The target is 4-hydroxybenzoyl-CoA thioesterase, an enzyme from Clostridia. The site considered here is mostly helical, with hydrophobic side chains lying among acidic and basic ones. The binder is an antibody Fv with a heavy chain (HC) and a light chain (LC).

Target sequence: MISESKIIVRYQETDQMGIAHHSVYPVWFEVARTDFIKKLGITYSEIEKMGVMLPLTEVTCKYYKGTRYEDELTVTARVLSVSPSRMTFGYQVFLPGEKRPVSEGTTSHGFVDSGTFRAMNLKKRFPKLYQDLFDSIELRDAGG

Starting antibody: VH: EVTLKESGPALVKPTQTLTLTCTFSGFSLSTFAIGVGWIRQPPGKALEWLANIYGNGRKDYNPSLKNRLTISKDTSKNQVVLTMTNMDPVDTATYYCARAMFLAFDVWGQGTMVTVSS VL: DIQMTQSPSSLSASVGDRVTITCLASEDIYVLLAWYQQKPGKAPKLLIYAASSLESGVPSRFSGSGSGTDYTLTISSLQPEDFATYYCQQNISLSWTFGGGTKVEIK

Folding the sequences together gives this model.
Amino acid sequence: MISESKIIVRYQETDQMGIAHHSVYPVWFEVARTDFIKKLGITYSEIEKMGVMLPLTEVTCKYYKGTRYEDELTVTARVLSVSPSRMTFGYQVFLPGEKRPVSEGTTSHGFVDSGTFRAMNLKKRFPKLYQDLFDSIELRDAGG
Amino acid sequence: EVTLKESGPALVKPTQTLTLTCTFSGFSLSTFAIGVGWIRQPPGKALEWLANIYGNGRKDYNPSLKNRLTISKDTSKNQVVLTMTNMDPVDTATYYCARAMFLAFDVWGQGTMVTVSS
Amino acid sequence: DIQMTQSPSSLSASVGDRVTITCLASEDIYVLLAWYQQKPGKAPKLLIYAASSLESGVPSRFSGSGSGTDYTLTISSLQPEDFATYYCQQNISLSWTFGGGTKVEIK
């Protein structure tokens, strides 16, 4: 499963030359990750009501081509991996009509109980959520 | 507005197969983890969950009825179909379909009464 | 399969009473519990999800609480429209099981 989010590069996100700052890409990834979770049929706020936090432990970003003020971007998100204790999202950023991404990245997250602030085993505690995340993984286009 | 409506026969003879159709609008079963479930209620008795089907095609069945139930979907028609084999008078109930969100059945059909008798 | 035991099976109450309904799960369901209201001849209506979160449009006199295996629905001041049957339901497992129901009747 892959989500797509539309983002228009804002003036405040660019330098004096109109080129997007490298630091805004993780914010765009967050938009895409939020839209991905909605495609599972649940919101981030509903996950929080279950007592689950997804603290960010690592962000990676690769920049192949700059983006500019008012560019219309497509940002994709997918689950790359999930284990009982953590998960990793993958992201790609596209300009209109381009087959190759202008940027790629990942975010890694732990599973934490919001009441105790301790790590949890998601597979044991929330087997349906874990299974939905696991089943969403796409190794490649499966013809489907 | 999300709506669901059950359709099927009001009367079924013992040993026959029941086929129920849930027709819905206001949402799509193309969303990975959104689903449609079937629940029945014998007259004056408790609700009993039967099965769920999700946008990705995953199906979950009540283990006590698994051998008698088949659930399927037709995404182009916004329909979910439940088939229950070898009907018995104890299967007389109102049958509901409902949208299965991650945390609950949030919208229900009005139900259809199915009587199993000779 | 997770069994849900609801108590009491019925109760009689007057308008204005505080009503408490209990749902006991056979194992920990980690607050993945919904409450439904059903009036005679009508489909069930979702009241509460995730043990304590009110569905949109549900009056604030309804509240849910609990953790682990023990969950409670409370109606703080019973109204005439609240005379109905109430069901709990777990959705932590792939099998979504209901409690036996609690009928709330006029005293």
């Amino acid at each position: 499963m892959i989500s797509e989010s539309k983002i228009i590069v804002r003036y405040q996100e660019t330098d004096q030359m109109g080129i997007a700052h490298h630091s805004v890409y993780p914010v765009w990834f967050e938009v895409a990750r939020t839209d991905f979770i909605k495609k599972l049929g649940i919101t981030y706020s509903e996950i929080e009501k279950m007592g689950v936090m997804l603290p960010l432990t690592e962000v990676t970003c690769k920049y192949y081509k700059g983006t500019r003020y008012e560019d219309e971007l497509t940002v994709t998100a997918r689950v790359l991996s999930v284990s009982p204790s953590r998960m990793t999202f993958g992201y790609q950023v596209f300009l209109p009509g381009e087959k190759r991404p202008v940027s790629e990245g990942t975010t890694s997250h732990g599973f934490v109980d919001s009441g105790t602030f301790r790590a949890m085993n998601l597979k044991k505690r929330f087997p349906k959520l874990y299974q939905d995340l696991f089943d969403s993984i796409e190794l490649r286009d499966a013809g489907g | 507005e999300v709506t669901l409506k059950e359709s099927g026969p009001a009367l079924v003879k013992p040993t026959q197969t029941l086929t129920l159709t849930c027709t819905f609008s206001g949402f799509s079963l193309s969303t990975f983890a959104i689903g449609v479930g079937w629940i029945r209620q014998p007259p004056g008795k408790a609700l009993e969950w039967l099965a769920n089907i999700y946008g990705n095609g995953r199906k979950d069945y009540n283990p006590s009825l698994k051998n008698r139930l088949t659930i399927s979907k037709d995404t182009s028609k916004n329909q979910v179909v439940l088939t229950m084999t070898n009907m018995d008078p104890v299967d007389t109930a109102t049958y509901y379909c409902a949208r299965a969100m991650f945390l609950a059945f949030d919208v229900w059909g009005q139900g259809t009464m199915v009587t199993v008798s000779s | 399969d997770i069994q849900m035991t609801q108590s009491p099976s019925s109760l009689s109450a007057s308008v204005g009473d505080r009503v408490t309904i209990t749902c006991l799960a056979s194992e920990d369901i980690y607050v993945l519990l919904a409450w439904y209201q059903q009036k005679p001849g009508k489909a069930p209506k979702l009241l509460i999800y995730a043990a304590s979160s009110l569905e949109s449009g549900v009056p604030s006199r309804f509240s849910g609480s609990g953790s682990g295996t023990d969950y409670t629905l409370t109606i703080s001041s019973l109204q005439p429209e609240d005379f109905a049957t109430y069901y709990c339901q777990q959705n932590i497992s792939l099998s979504w099981t209901f409690g036996g129901g609690t009928k709330v009747e006029i005293k």

Residues are numbered sequentially along each chain, not by an antibody convention. All structures and binding outcomes are computer predictions, not measurements. Each mutant is compared with the parent sequence, meaning the best design up to that point.

## Mutant 1: LC I92E

With LC I92E, in CDR-L3, computed binding goes down. A hydrophobic side chain becomes acidic, but neither antibody can be placed reliably on the target, so contacts cannot explain the loss.

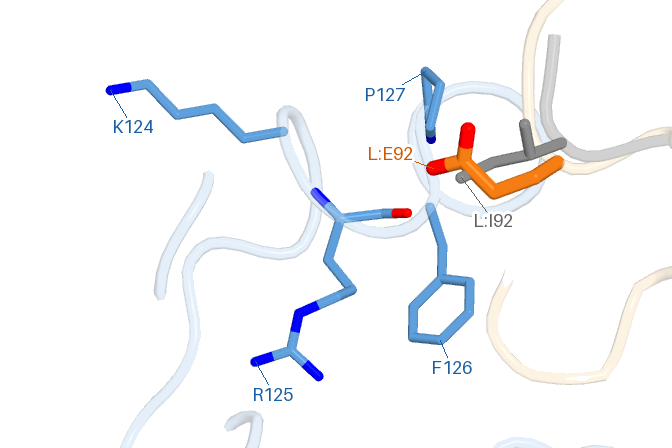
LC I92E near target Lys124 to Pro127, with the old side chain gray, the new one orange and target residues blue. Dashes in these pictures mark polar contacts in a single prediction; some don't hold up in repeat predictions, and the text doesn't count them.

## Mutant 2: HC L103I + LC Y30D

HC L103I + LC Y30D lowers computed binding. One substitution moves a side-chain branch in CDR-H3, and the other trades a CDR-L1 ring for a carboxylate. The binding geometry remains uncertain, and their effects cannot be separated.

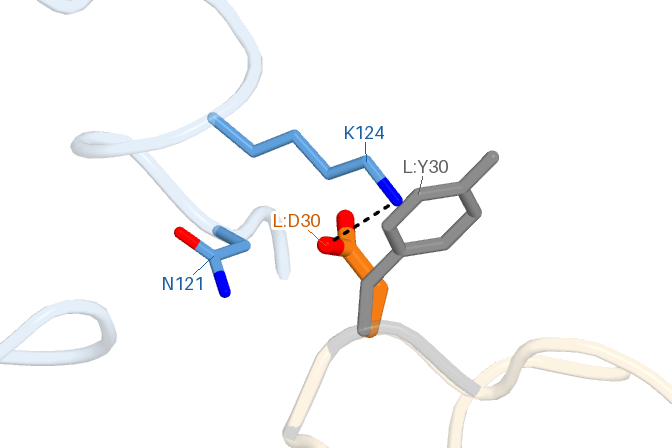
LC Y30D near target Asn121 and Lys124, with the parent overlaid on the mutant's pose.

## Mutant 3: HC T31Y + R58D

Computed binding falls with HC T31Y + R58D. CDR-H1 gains bulk and a CDR-H2 charge is reversed, but there is no dependable structure to show which matters.

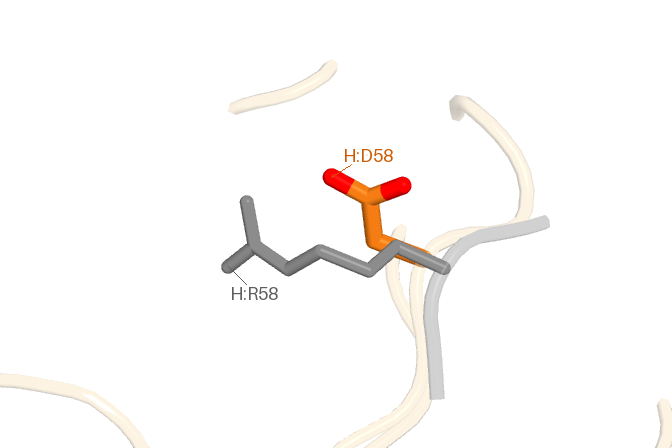
HC R58D, with the parent overlaid on the mutant's pose and no target residue close enough to draw.

## Mutant 4: HC R58E + F102V

The pair HC R58E + F102V sends computed binding down. It combines a charge reversal with the loss of a CDR-H3 ring. The contacts are again unresolved.

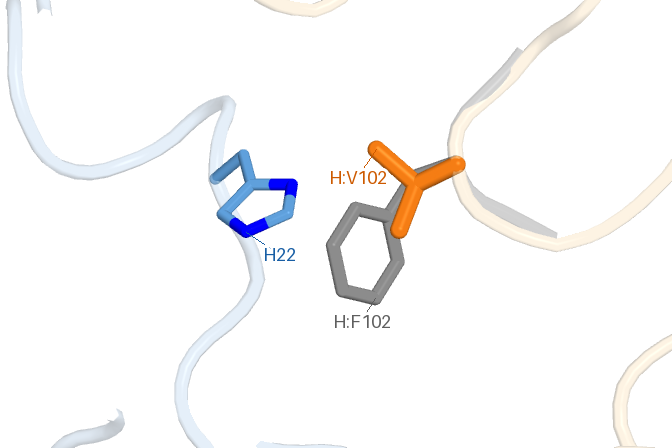
HC F102V near target His22, with the parent overlaid on the mutant's pose.

## Mutant 5: HC F32R + LC I92E

For HC F32R + LC I92E, computed binding drops. Both substitutions put charges in place of hydrophobic groups, though no trustworthy pose links this to the result. The starting antibody remains the parent sequence.

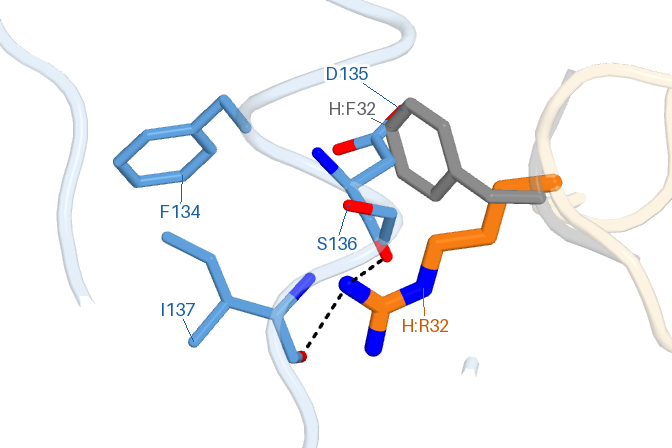
HC F32R near target Phe134 to Ile137, with the parent overlaid on the mutant's pose.

## Mutant 6: LC Y30F

LC Y30F raises computed binding and is carried forward. The complex now has a credible pose, in which LC Phe30 of CDR-L1 rests against target Arg125 and Phe126. Only a hydroxyl has been removed. A plain ring may suit this patch because burying a polar group without a partner is costly, although the tyrosine's own contacts are unknown.

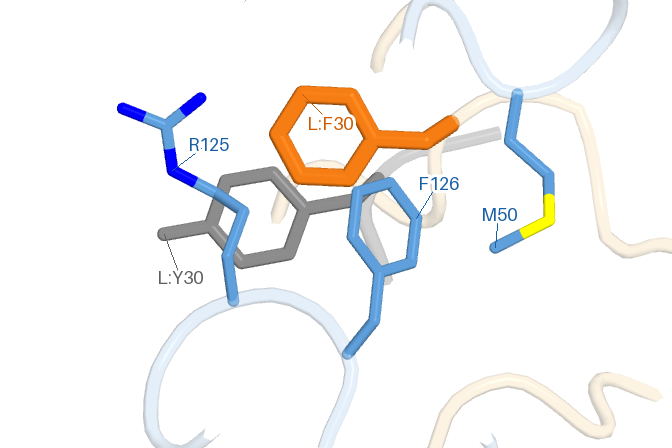
LC Y30F with target Met50, Arg125 and Phe126.

## Mutant 7: HC F102L + LC I92V

Computed binding holds about steady with HC F102L + LC I92V, and the parent sequence stays. HC Phe102 lies against target Ile42, Met50, Lys128 and Leu129; leucine keeps Met50 and Lys128 and adds Glu46. LC Ile92 contacts target Phe126, whereas the shorter valine only grazes Arg125 and Pro127. Smaller hydrophobic side chains thus seem tolerated, at least together.

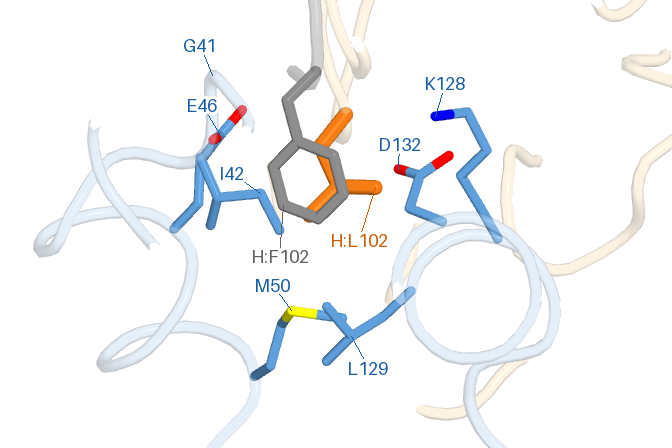
HC F102L among target Ile42, Glu46, Met50, Lys128 and Leu129.

## Mutant 8: HC Y54Q + R58Y

With HC Y54Q + R58Y, computed binding goes down sharply. In the parent sequence, HC Tyr54 leans on target Lys128. HC Arg58, though near that lysine's like charge, contacts target Gln131 and forms salt bridges with Asp132 and Asp135. Tyrosine cannot replace those bridges, which may explain why the mutant loses a defined pose, but the substitution at HC 54 could also contribute.

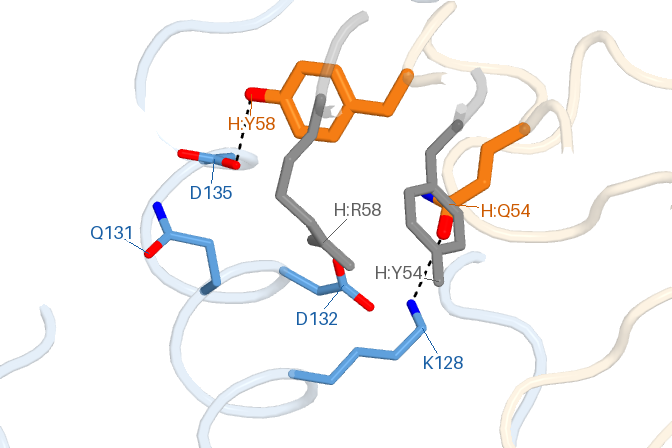
HC R58Y and Y54Q with target Lys128, Gln131, Asp132 and Asp135.

## Mutant 9: HC F32M + A33F

HC F32M + A33F reduces computed binding. Beforehand, HC Phe32 touches target Met1, Leu40, Asp135 and Ser136, while HC Ala33 makes a backbone-to-backbone hydrogen bond with Leu40. So close an approach may leave little room for a ring at HC 33. The mutant's placement is uncertain, however, and neither substitution is tested alone.

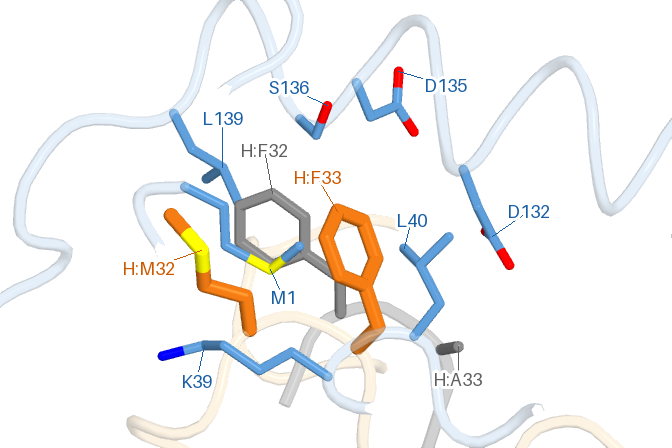
HC F32M and A33F near target Met1, Leu40, Asp132, Asp135 and Ser136.

## Mutant 10: LC N91H + S93E

A large fall in computed binding follows LC N91H + S93E. The original LC Asn91 and Ser93 only brush target Lys128 and Pro127, respectively, and the mutant has no reliable pose. Such light contacts do not explain the loss; an altered CDR-L3 shape is one possibility.

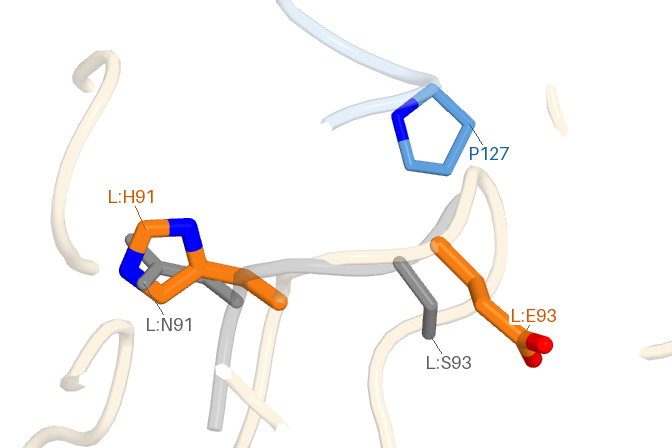
LC S93E and N91H beside target Pro127.

## Mutant 11: HC N56E + L103V

Computed binding declines with HC N56E + L103V. In the parent sequence, HC Asn56 hydrogen-bonds to target Asp135, and HC Leu103 sits against target Glu46. Glutamate might repel Asp135, and valine has less reach than leucine, but the mutant's geometry is too uncertain to confirm either cause.

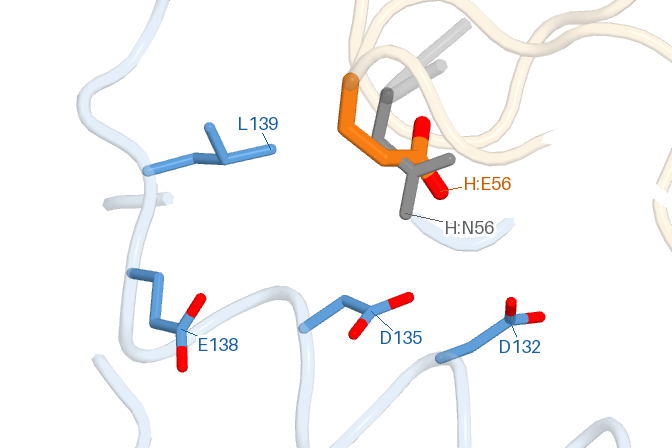
HC N56E near target Asp132, Asp135, Glu138 and Leu139.

## Mutant 12: HC Y54L + LC I92Y

HC Y54L + LC I92Y leaves computed binding essentially unchanged and is not kept. Where LC Ile92 meets target Phe126, tyrosine spans Arg125 to Pro127 and hydrogen-bonds to the backbone of Lys124 and Arg125. HC Phe102 and LC Asn91 also gain backbone hydrogen bonds to target Lys128. Meanwhile, HC Leu54 gives up the tyrosine's contact with Lys128 and scarcely reaches target Asp132.

Gains and losses may cancel. That HC Tyr54 is replaceable here also hints that losing HC Arg58 is the greater problem in mutant 8.

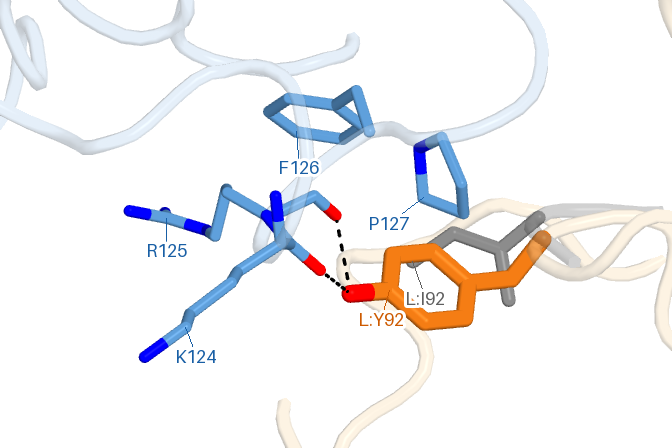
LC I92Y alongside target Lys124 to Pro127.

## Mutant 13: HC A33P + F102I

With HC A33P + F102I, computed binding goes up greatly, giving a new parent sequence. HC Pro33 nestles against target Met1 and Leu40, replacing alanine's backbone hydrogen bond. HC Ile102 leaves the phenylalanine's partners Ile42, Met50 and Leu129 for target Leu40 and Asp132, and makes a backbone hydrogen bond to Lys128.

The antibody also shifts. HC Leu103 now reaches target Ile42, LC Phe30 reaches Met50, and LC Val31 reaches Lys49. HC Phe32 loses target Met1, HC Tyr54 loses Lys128, and HC Arg58 is no longer near that lysine's charge. A rigid proline and a smaller, branched side chain may together allow a better fit, but neither can be credited alone.

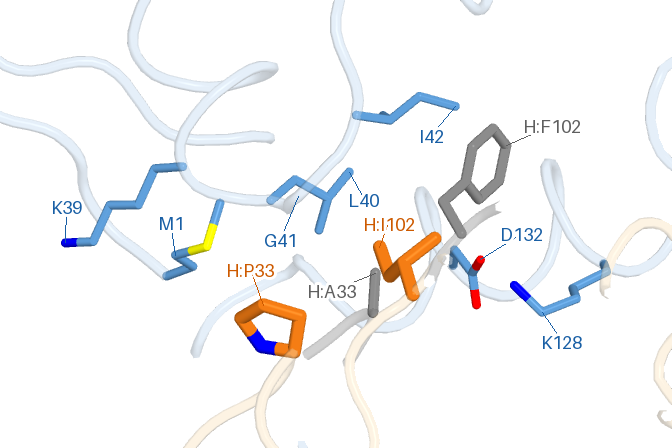
HC F102I and A33P among target Met1, Leu40, Ile42, Lys128 and Asp132.

## Mutant 14: HC F32G + LC W96L

Computed binding rises with HC F32G + LC W96L, and both join the parent sequence. HC Phe32 covers target Leu40, Asp132, Asp135 and Ser136, whereas glycine merely skims Met1, Asp135 and Ser136. LC Leu96 preserves the tryptophan's contact with target Lys128.

Elsewhere, HC Pro33 gains target Asp132, LC Leu32 gains Phe126, and LC Val31 takes over Met50 from LC Phe30. Removing bulk at one or both positions may let these residues settle closer.

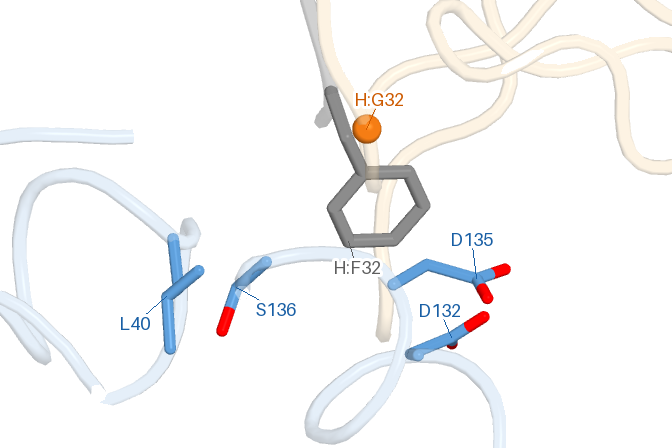
HC F32G with target Leu40, Asp132, Asp135 and Ser136.

## Mutant 15: LC L94D

LC L94D drives computed binding far down and is discarded. LC Leu94 fits against target Pro127 and Lys128, while aspartate retains only a glancing contact with the lysine. Despite the nearby positive charge, this position appears to need a nonpolar surface against the proline ring and the lysine's methylene groups.

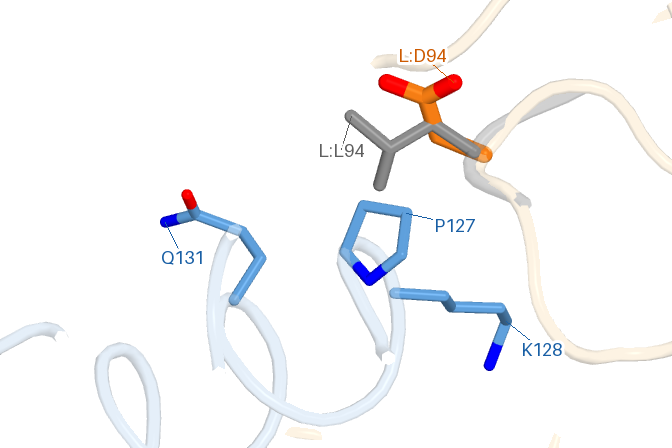
LC L94D beside target Pro127, Lys128 and Gln131.

## The resulting design

Mutant 14 is the best overall, with computed binding far above that of the starting antibody. It carries HC F32G + A33P + F102I and LC Y30F + W96L.

Final sequence: VH: EVTLKESGPALVKPTQTLTLTCTFSGFSLSTGPIGVGWIRQPPGKALEWLANIYGNGRKDYNPSLKNRLTISKDTSKNQVVLTMTNMDPVDTATYYCARAMILAFDVWGQGTMVTVSS VL: DIQMTQSPSSLSASVGDRVTITCLASEDIFVLLAWYQQKPGKAPKLLIYAASSLESGVPSRFSGSGSGTDYTLTISSLQPEDFATYYCQQNISLSLTFGGGTKVEIK

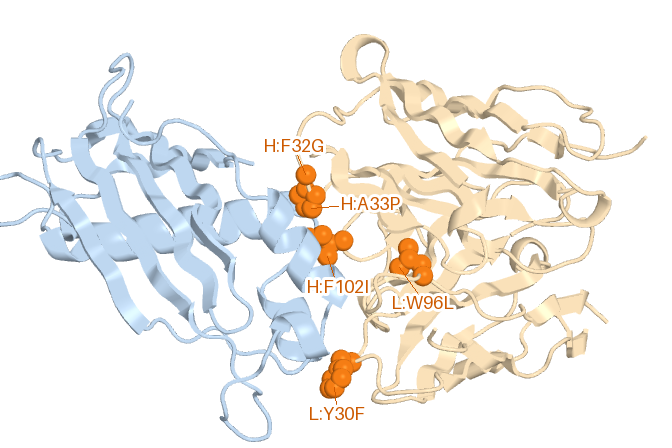
The final complex, with the target pale blue, the antibody pale orange and side chains that differ from the start as orange spheres.

The predictions favor compact hydrophobic residues around target Leu40 and Ile42, supplied by HC Pro33, Ile102 and Leu103. They also favor nonpolar cover along target Arg125 to Lys128, from the ring of LC Phe30 and the aliphatic LC Leu32, Ile92, Leu94 and Leu96, with LC Val31 against target Lys49 and Met50.

Polar contacts complete the modelled interface. HC Arg58 offers a positive charge to target Asp132 and Asp135, and HC Asn56 a hydrogen bond to Asp135. LC Ser52 and Ser53 hydrogen-bond to target Lys49, the latter also to Glu46.

The clearest things to avoid are acidic residues at LC 94 and LC 92, each of which lowers computed binding on its own. On the less direct evidence of paired substitutions, the predictions also favor keeping HC Asn56 and Arg58 and LC Asn91 and Ser93, and avoiding aromatic bulk at HC 32, 33 and 102 and LC 96.